The starting design is an antibody Fv that sits over the C-terminal tail and neighbouring surface of the sulfur carrier subunit of molybdopterin synthase, from a Candidatus Acetothermia bacterium.

Target: MRIKVKFFSSFGNLVGTNEAEMELSDGATLAQVMEEVLQRYPQLRQFRKYMVLSVNNRVAEVGIRVREGDVIGIMPPLGGG

Starting design: VH: QVQLVQSGAEVKKPGSSVKVSCKASGGSINKYVISWVRQAPGQGLEWMGWIIPIFNLMNYAQKFQGRVIITADESSNTAYMELNSLKSEDTAVYYCAKAPLYDDKKPGVTHYSAFDIWGQGTMVTVSS VL: DIVLTQTPLSLPVSLGDQASISCRSSQSLVNSKGNNILHWYLQKPGQSPKLLIYKASNRFSGVPDRFSGSGSGTDFTLKISRVEAEDLGVYFCSQTFNVLNPTFGAGTKLELK

Computed backbone of the complex, before any changes:
Amino acid sequence: MRIKVKFFSSFGNLVGTNEAEMELSDGATLAQVMEEVLQRYPQLRQFRKYMVLSVNNRVAEVGIRVREGDVIGIMPPLGGG
Amino acid sequence: QVQLVQSGAEVKKPGSSVKVSCKASGGSINKYVISWVRQAPGQGLEWMGWIIPIFNLMNYAQKFQGRVIITADESSNTAYMELNSLKSEDTAVYYCAKAPLYDDKKPGVTHYSAFDIWGQGTMVTVSS
Amino acid sequence: DIVLTQTPLSLPVSLGDQASISCRSSQSLVNSKGNNILHWYLQKPGQSPKLLIYKASNRFSGVPDRFSGSGSGTDFTLKISRVEAEDLGVYFCSQTFNVLNPTFGAGTKLELK
Repeated sequence: MRIKVKFFSSFGNLVGTNEAEMELSDGATLAQVMEEVLQRYPQLRQFRKYMVLSVNNRVAEVGIRVREGDVIGIMPPLGGG
Repeated sequence: QVQLVQSGAEVKKPGSSVKVSCKASGGSINKYVISWVRQAPGQGLEWMGWIIPIFNLMNYAQKFQGRVIITADESSNTAYMELNSLKSEDTAVYYCAKAPLYDDKKPGVTHYSAFDIWGQGTMVTVSS
Repeated sequence: DIVLTQTPLSLPVSLGDQASISCRSSQSLVNSKGNNILHWYLQKPGQSPKLLIYKASNRFSGVPDRFSGSGSGTDFTLKISRVEAEDLGVYFCSQTFNVLNPTFGAGTKLELK
């Protein structure tokens, strides 16, 4: 299946693009998408525990299944100050 | 002087939907987290979800997953909350509230804290 | 979810009294920067909530200095040194320590004896 990944805020500068396309096996989870993103963009590994992930603009947990044409958002940590 | 002005009271039938607007003035919604919080008569405050309009990012409380849709329109500086499949238990005052977004001096972290400005509230009555 | 327990749920007072309201969290609200991400709101009758105190002890703009917040970790207190009639209403504590799931206490009603 084909998906789009968007990098928000400072992450776009860190990885050198605001978006990328990826192909994964049908039925892949967001956790598996994340593994692929970290392999392609290892600069993000330091944030993996705390970064915010979305599927079609909604905050999502890593166990959710991803579908053909989904848009995955990768955002920096969101803190309470 | 930031203000949040909400749409007027609504009376709805069970099974229908409601869409409440929250227009900001005195500041851009792209600088805020916009939360929706409801209060049933005589009850406490219940967080429903938020939107971060600059990221077009929505986050919903588990209780409302599948029934709530929060959106924003930058050109009108307005956020919206739609609640579907209404039940009598959804009778409440619905508030929007904003928290400023700010960046840490350390790159890669964005913050929000307290909801500093609240809308006036919108009464939604669901009668069977 | 982070549960916030307020005590008392009702606080009868006379004008001029000192009032003290407690908020206990089911887990620590201290973040990695050492800040306590706990806030206090006042909802006067027929009004929307208004921010009083943010991050445990910081008064929001325009809030009188008779309001003070204190505490750390799991135990927090809001104090009013001399209650005025305009202070009557329901006080809520709230946390945004979990920015993905803000929660509120059940409220403390400050009312005349």

Numbering runs sequentially along each chain, and binder residues are marked VH or VL. All structures here are computed, and every effect on binding is a model's judgement of the predicted interface, not a measurement.

CDR-H3 runs along the target's tail, from Pro77 to Gly81, with VH Thr110 and VH Tyr112 pairing backbone to backbone with it. VH Trp50, VH Ile52 and VL Val99 help enclose target Leu78. In CDR-H2, VH Met58 forms backbone hydrogen bonds with target Asn57 and Val59, VH Leu57 lies against target Val59 and Met75, and VH Phe55 meets target Phe8. Each variant is built from and compared with the reference, the best design so far.

Aspartate in place of VH Thr110 is predicted to diminish binding. The threonine touches target Leu78 and makes backbone hydrogen bonds to Pro77 and Gly79, whereas the aspartate holds no lasting contact. VH His111 also loses its packing on the tail, and new contacts elsewhere do not compensate. A carboxylate is probably ill suited to these nonpolar surroundings.

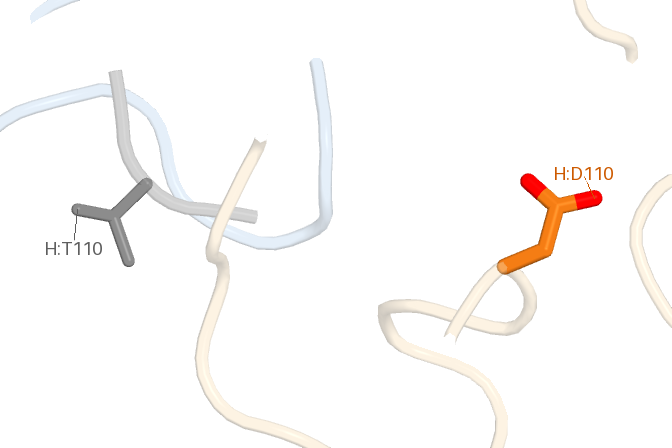
Aspartate in place of VH Thr110, with the old binder laid onto the new pose; close-ups show old side chains gray, new ones orange and target residues blue, though none is near enough here. These views use one predicted model apiece and draw its polar contacts as dashes; the text goes by what most predictions agree on, which may be fewer bonds.

With aspartate in place of VH Leu57, predicted affinity decreases sharply. The leucine rests on target Val59 and Met75, and the variant cannot be placed reliably on the target. The likely cost is removing water from a charge that those greasy side chains cannot pair with.

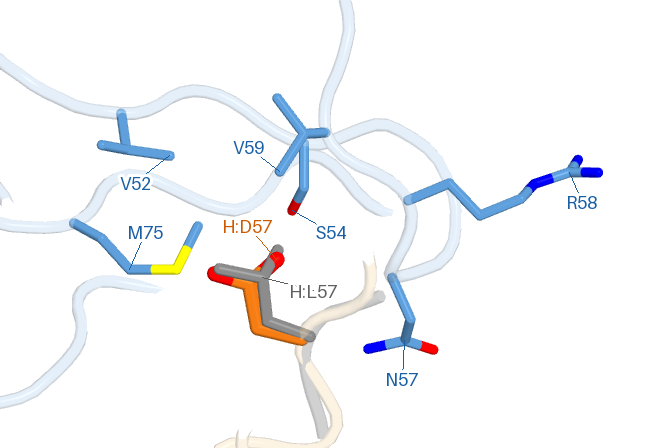
Aspartate in place of VH Leu57, laid onto the reference pose near target Val59 and Met75.

Lysine in place of VH Ser113 is predicted to impair binding. The serine's hydrogen bond to the backbone of target Gly80 disappears, the lysine finds no stable partner, and VL Ile37 loses contact with the same glycine. A short hydroxyl side chain seems to fit here better than a long, charged one.

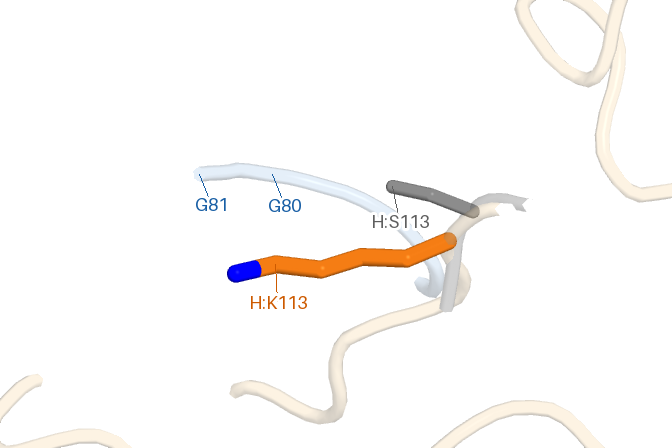
Lysine in place of VH Ser113, beside target Gly80 and Gly81.

Proline in place of VH Lys106, phenylalanine in place of VH Gly108 and isoleucine in place of VH Thr110 are together predicted to boost binding. The glycine only grazes the target, while the phenylalanine reaches target Ser10 and Phe47. The isoleucine preserves the threonine's contacts and adds target Pro76, and VH position 106 has no lasting contact either way. Burying more nonpolar surface is a plausible explanation, though no single edit can be credited. All three are carried into the new reference.

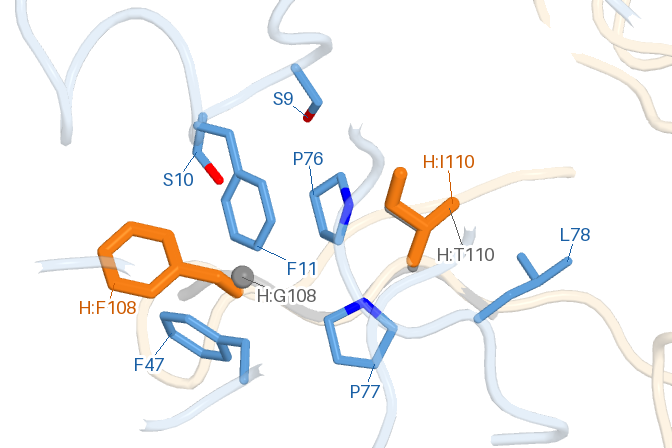
Phenylalanine in place of VH Gly108 and isoleucine in place of VH Thr110, near target Ser10, Phe47, Pro76 and Leu78.

For glycine in place of VH Ala114, the predicted effect is strongly negative. Neither residue keeps a contact with the target, so the contacts offer no explanation. Glycine's extra backbone freedom may loosen the base of CDR-H3.

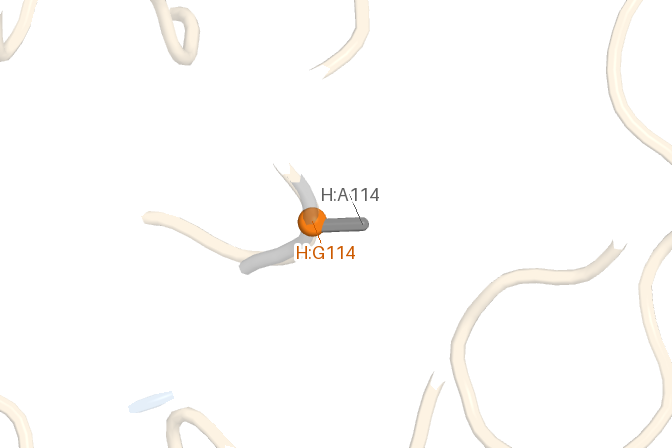
Glycine in place of VH Ala114, with no target residue close enough to draw.

Combining lysine in place of VH Phe55, tryptophan in place of VH Met58 and serine in place of VH Tyr112 is predicted to destabilize the complex severely. In the reference, the phenylalanine covers target Phe8, Ser9 and Met75, the methionine lies against target Asn57, and the tyrosine against target Leu78. The variant has no dependable pose. Losing two contacting rings could matter, as could the tryptophan's bulk.

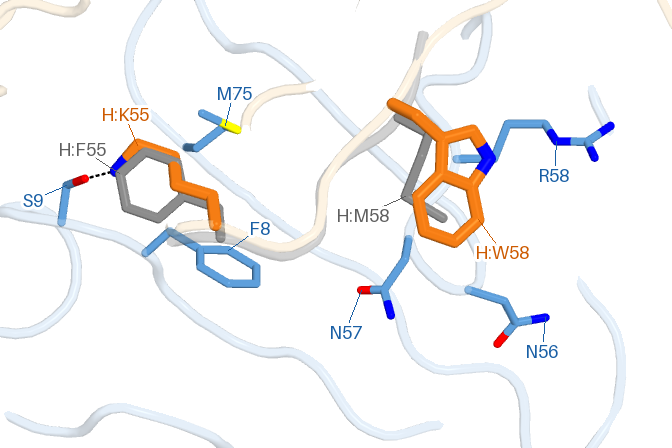
Lysine in place of VH Phe55 and tryptophan in place of VH Met58, near target Phe8, Met75 and Asn57.

Methionine in place of VH Val109, histidine in place of VH Tyr112 and glycine in place of VH Ser113 are jointly predicted to impair binding greatly. The methionine only brushes target Pro77, where the valine is well seated. The histidine retains the backbone bond to target Gly79 but leaves Leu78, and the glycine has no hydroxyl for target Gly80. These losses along the tail may add up.

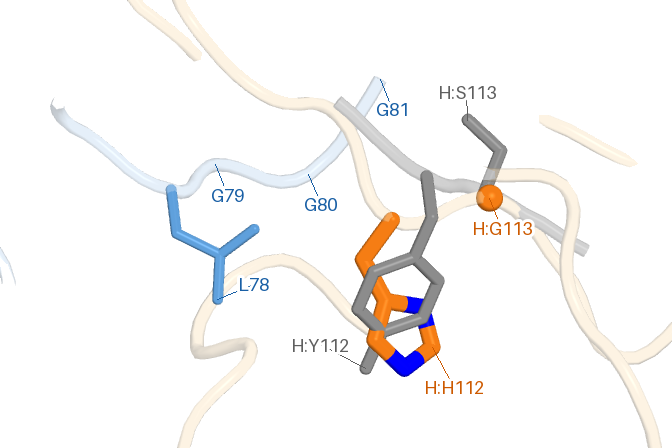
Histidine in place of VH Tyr112 and glycine in place of VH Ser113, along target Leu78 to Gly81.

Proline in place of VH Leu57 is predicted to diminish binding drastically. The leucine's fit against target Val59 and Met75 gives way to an uncertain pose. Proline is nonpolar but has little reach, and its ring may distort the backbone next to VH Met58, which pairs with the target.

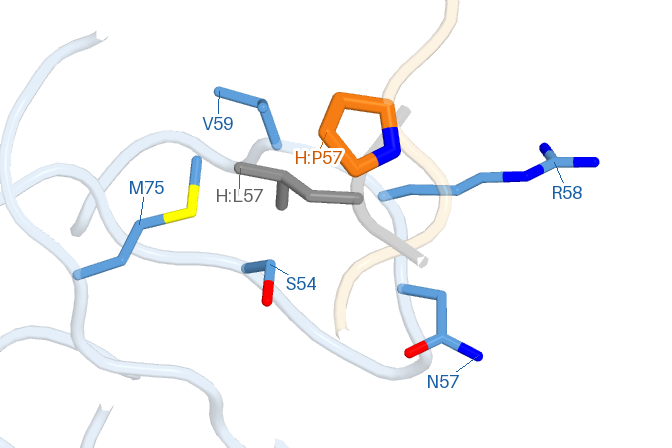
Proline in place of VH Leu57, near target Asn57, Val59 and Met75.

With arginine in place of VH Val109, predicted affinity increases greatly. The arginine itself only skims target Pro76 and Pro77, giving up the valine's packing on Pro77. The gains appear elsewhere in the loop: VH Asp103 hydrogen-bonds to target Ser9, and VH Lys105 settles against target Ser10. The benefit therefore seems indirect, perhaps through a change in loop shape. This variant becomes the reference.

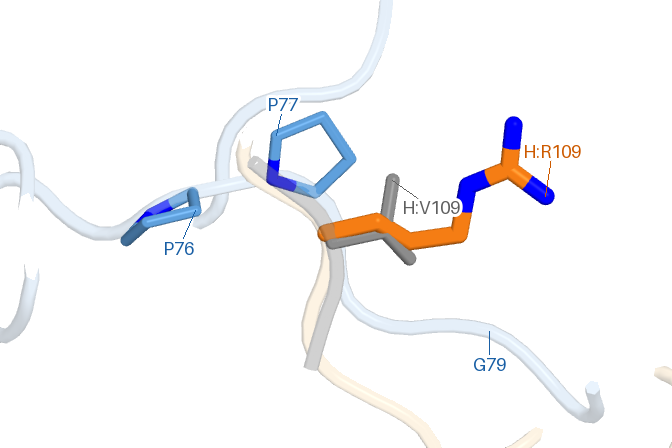
Arginine in place of VH Val109, near target Pro76, Pro77 and Gly79.

For methionine in place of VH Phe55, glutamate in place of VH Tyr112 and methionine in place of VL Asn31, the predicted effect is heavily negative. No trustworthy pose emerges. The edits remove the ring on target Phe8 and Met75, put a charge where the binder pairs with target Gly79, and alter a residue at the fringe of the tail. Their shares of the loss cannot be separated.

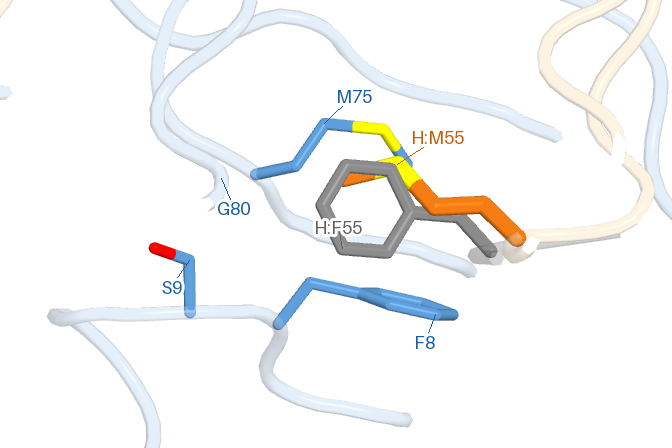
Methionine in place of VH Phe55, near target Phe8, Ser9 and Met75.

Leucine in place of VH Tyr112 is predicted to destabilize the complex substantially. The backbone bond to target Gly79 survives, but VH His111 stops packing on Gly79, VH Ser113 loses its bond to target Gly80, and VH Lys105 leaves target Ser10. New contacts with target Pro77 and Gly81 fall short of making up for this. The tyrosine's large ring may help hold its neighbours in position.

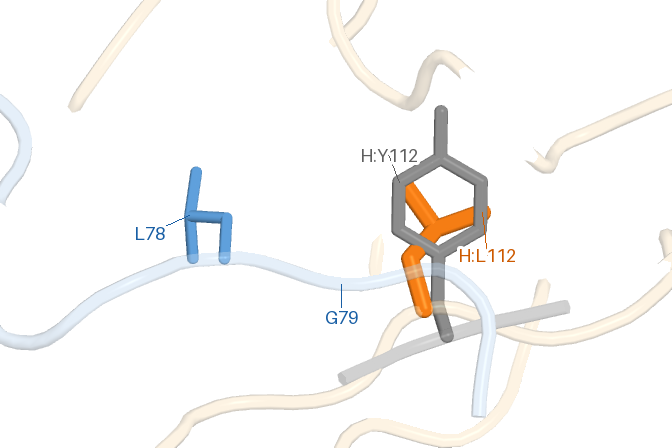
Leucine in place of VH Tyr112, beside target Leu78 and Gly79.

Tyrosine in place of VH Ile110, arginine in place of VH His111 and phenylalanine in place of VH Tyr112 leave predicted affinity about the same. Backbone pairing with the tail persists. The new tyrosine trades target Leu78 for a hydrogen bond to target Ser9, the arginine covers the same glycines as the histidine, and the phenylalanine contacts Leu78 and adds a backbone bond to target Gly81. However, VH Asp103 and VH Lys105 let go of target Ser9 and Ser10. Gains and losses appear to cancel, and the reference stays.

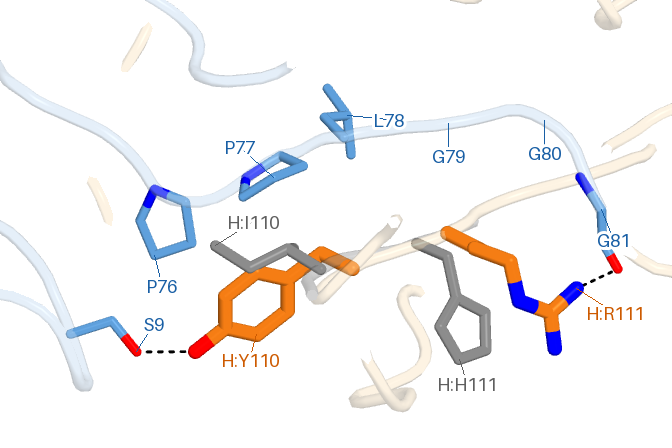
Tyrosine in place of VH Ile110 and arginine in place of VH His111, near target Ser9 and Pro76 to Gly81.

Proline in place of VH Leu57, serine in place of VH Asp103 and leucine in place of VL Asn31 are predicted to impair binding severely. The pose becomes unreliable. The replaced aspartate bonds to target Ser9 in the reference, but the proline, already very damaging alone, could account for the result.

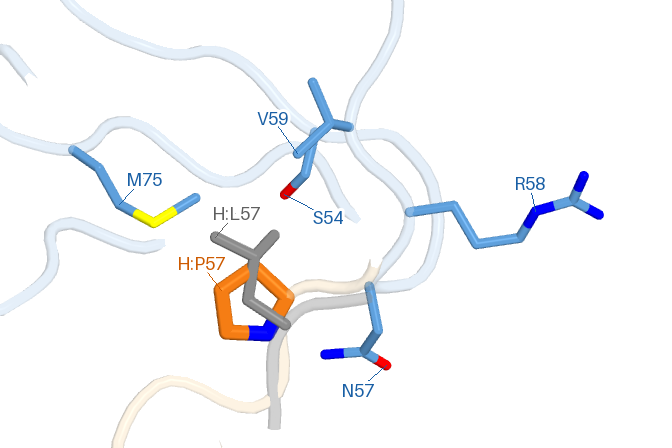
Proline in place of VH Leu57, laid onto the reference pose near target Val59 and Met75.

With methionine in place of VH Leu57 and leucines in place of VH Tyr112 and VH Ser113, predicted affinity decreases steeply. The methionine keeps target Val59 and Met75 and adds Phe8. At the tail, the serine's bond to target Gly80 is lost, as is one from VL Lys55 to target Gly81, although VH His111 gains one there. Since leucine at VH position 112 is costly alone, the methionine need not be at fault.

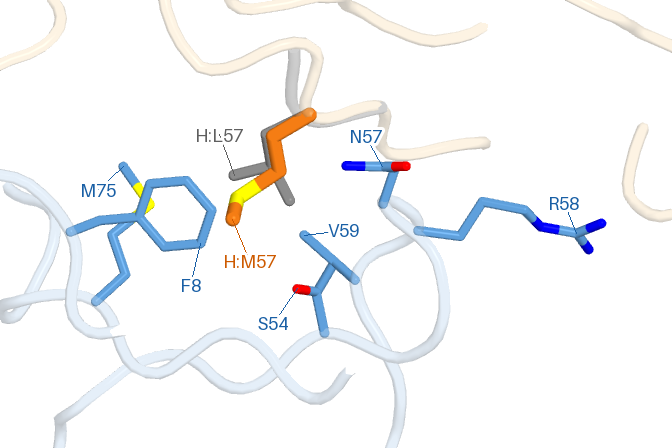
Methionine in place of VH Leu57, near target Phe8, Val59 and Met75.

Lysine in place of VH Pro107 is predicted to improve binding. The proline just grazes target Phe47, and the lysine has no persistent contact. Nearby, VH Lys105 gains a backbone hydrogen bond to target Ser10, and VH His111 extends onto target Gly80. Releasing proline's constraint may let the loop settle more closely. The edit joins the reference.

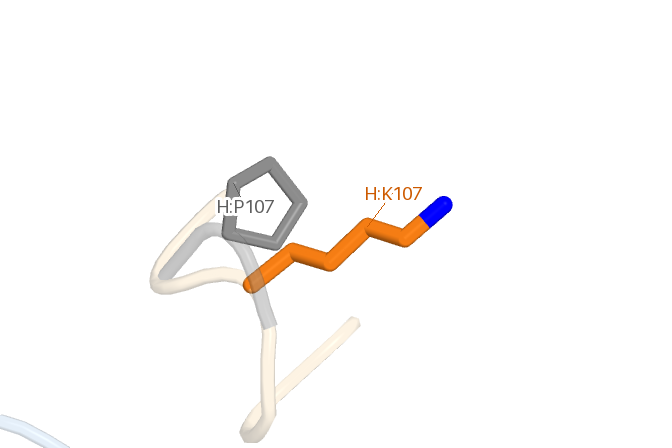
Lysine in place of VH Pro107, with no target residue close enough to draw.

For arginine in place of VL Lys33, the predicted effect is essentially neutral. Both side chains are positive and make only glancing contact with target Gly81, so the interface scarcely changes. The reference keeps its lysine.

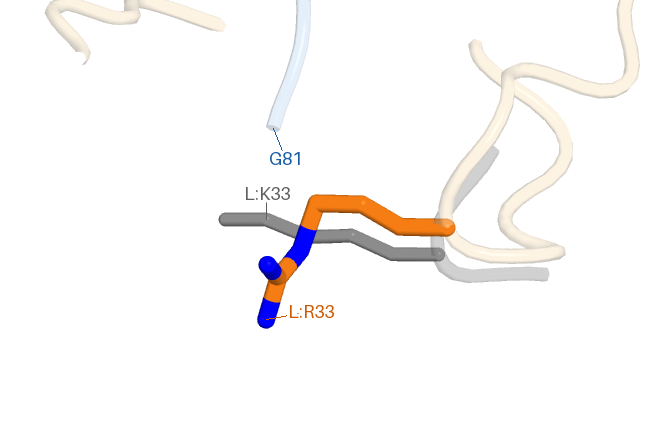
Arginine in place of VL Lys33, near target Gly81.

Tyrosine in place of VH Phe108 is predicted to leave binding largely unchanged. Either ring lies against target Ser10, Phe11, Leu14 and Phe47, though VH His111 slips off target Gly80 in the variant. The hydroxyl appears to add little, and the phenylalanine stays.

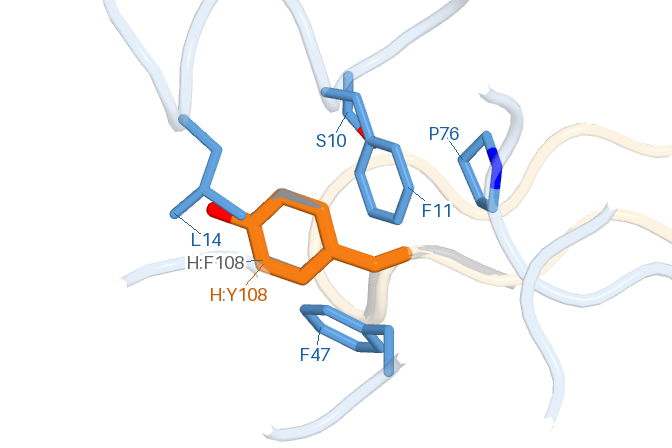
Tyrosine in place of VH Phe108, among target Ser10, Phe11, Leu14 and Phe47.

The best design overall carries VH Pro106, Lys107, Phe108, Arg109 and Ile110, all in CDR-H3. Its modelled interface is confident, and its predicted binding is far better than that of the start.

Final design: VH: QVQLVQSGAEVKKPGSSVKVSCKASGGSINKYVISWVRQAPGQGLEWMGWIIPIFNLMNYAQKFQGRVIITADESSNTAYMELNSLKSEDTAVYYCAKAPLYDDKPKFRIHYSAFDIWGQGTMVTVSS VL: DIVLTQTPLSLPVSLGDQASISCRSSQSLVNSKGNNILHWYLQKPGQSPKLLIYKASNRFSGVPDRFSGSGSGTDFTLKISRVEAEDLGVYFCSQTFNVLNPTFGAGTKLELK

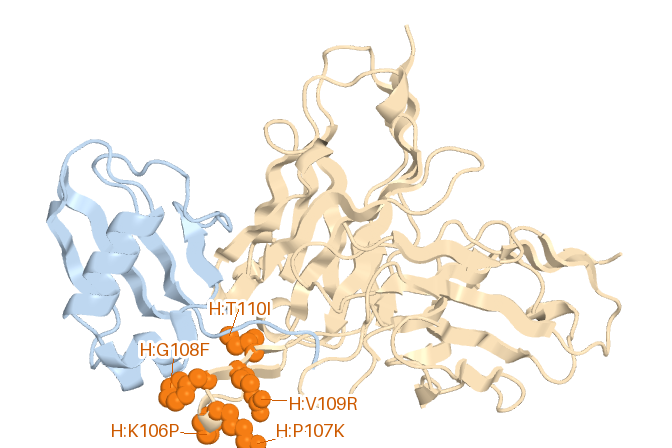
The final complex, with the target pale blue, the binder pale orange and the side chains that differ from the start as orange spheres.

Against this target, the predictions favor a binder that pairs its backbone with the glycine-rich tail and covers the nonpolar patches beside it. Along the tail, they favor an uncharged residue such as isoleucine at VH 110, tyrosine or possibly phenylalanine at VH 112, and serine at VH 113 to bond with target Gly80. VH Trp50 and VL Val99 remain against target Leu78.

On the target's body, the favored design sets an aromatic ring at VH 108 against Phe11, Leu14 and Phe47, keeps VH Phe55 on Phe8, and covers Val59 and Met75 with leucine at VH 57, beside the backbone pairing of VH Met58. Lysine at VH 107 and arginine at VH 109 appear to help indirectly, by bringing other loop residues onto target Ser9 and Ser10.

The predictions argue against aspartate at VH 57 or 110, proline at VH 57, leucine at VH 112, lysine at VH 113 and glycine at VH 114, where a residue with no lasting target contact still matters.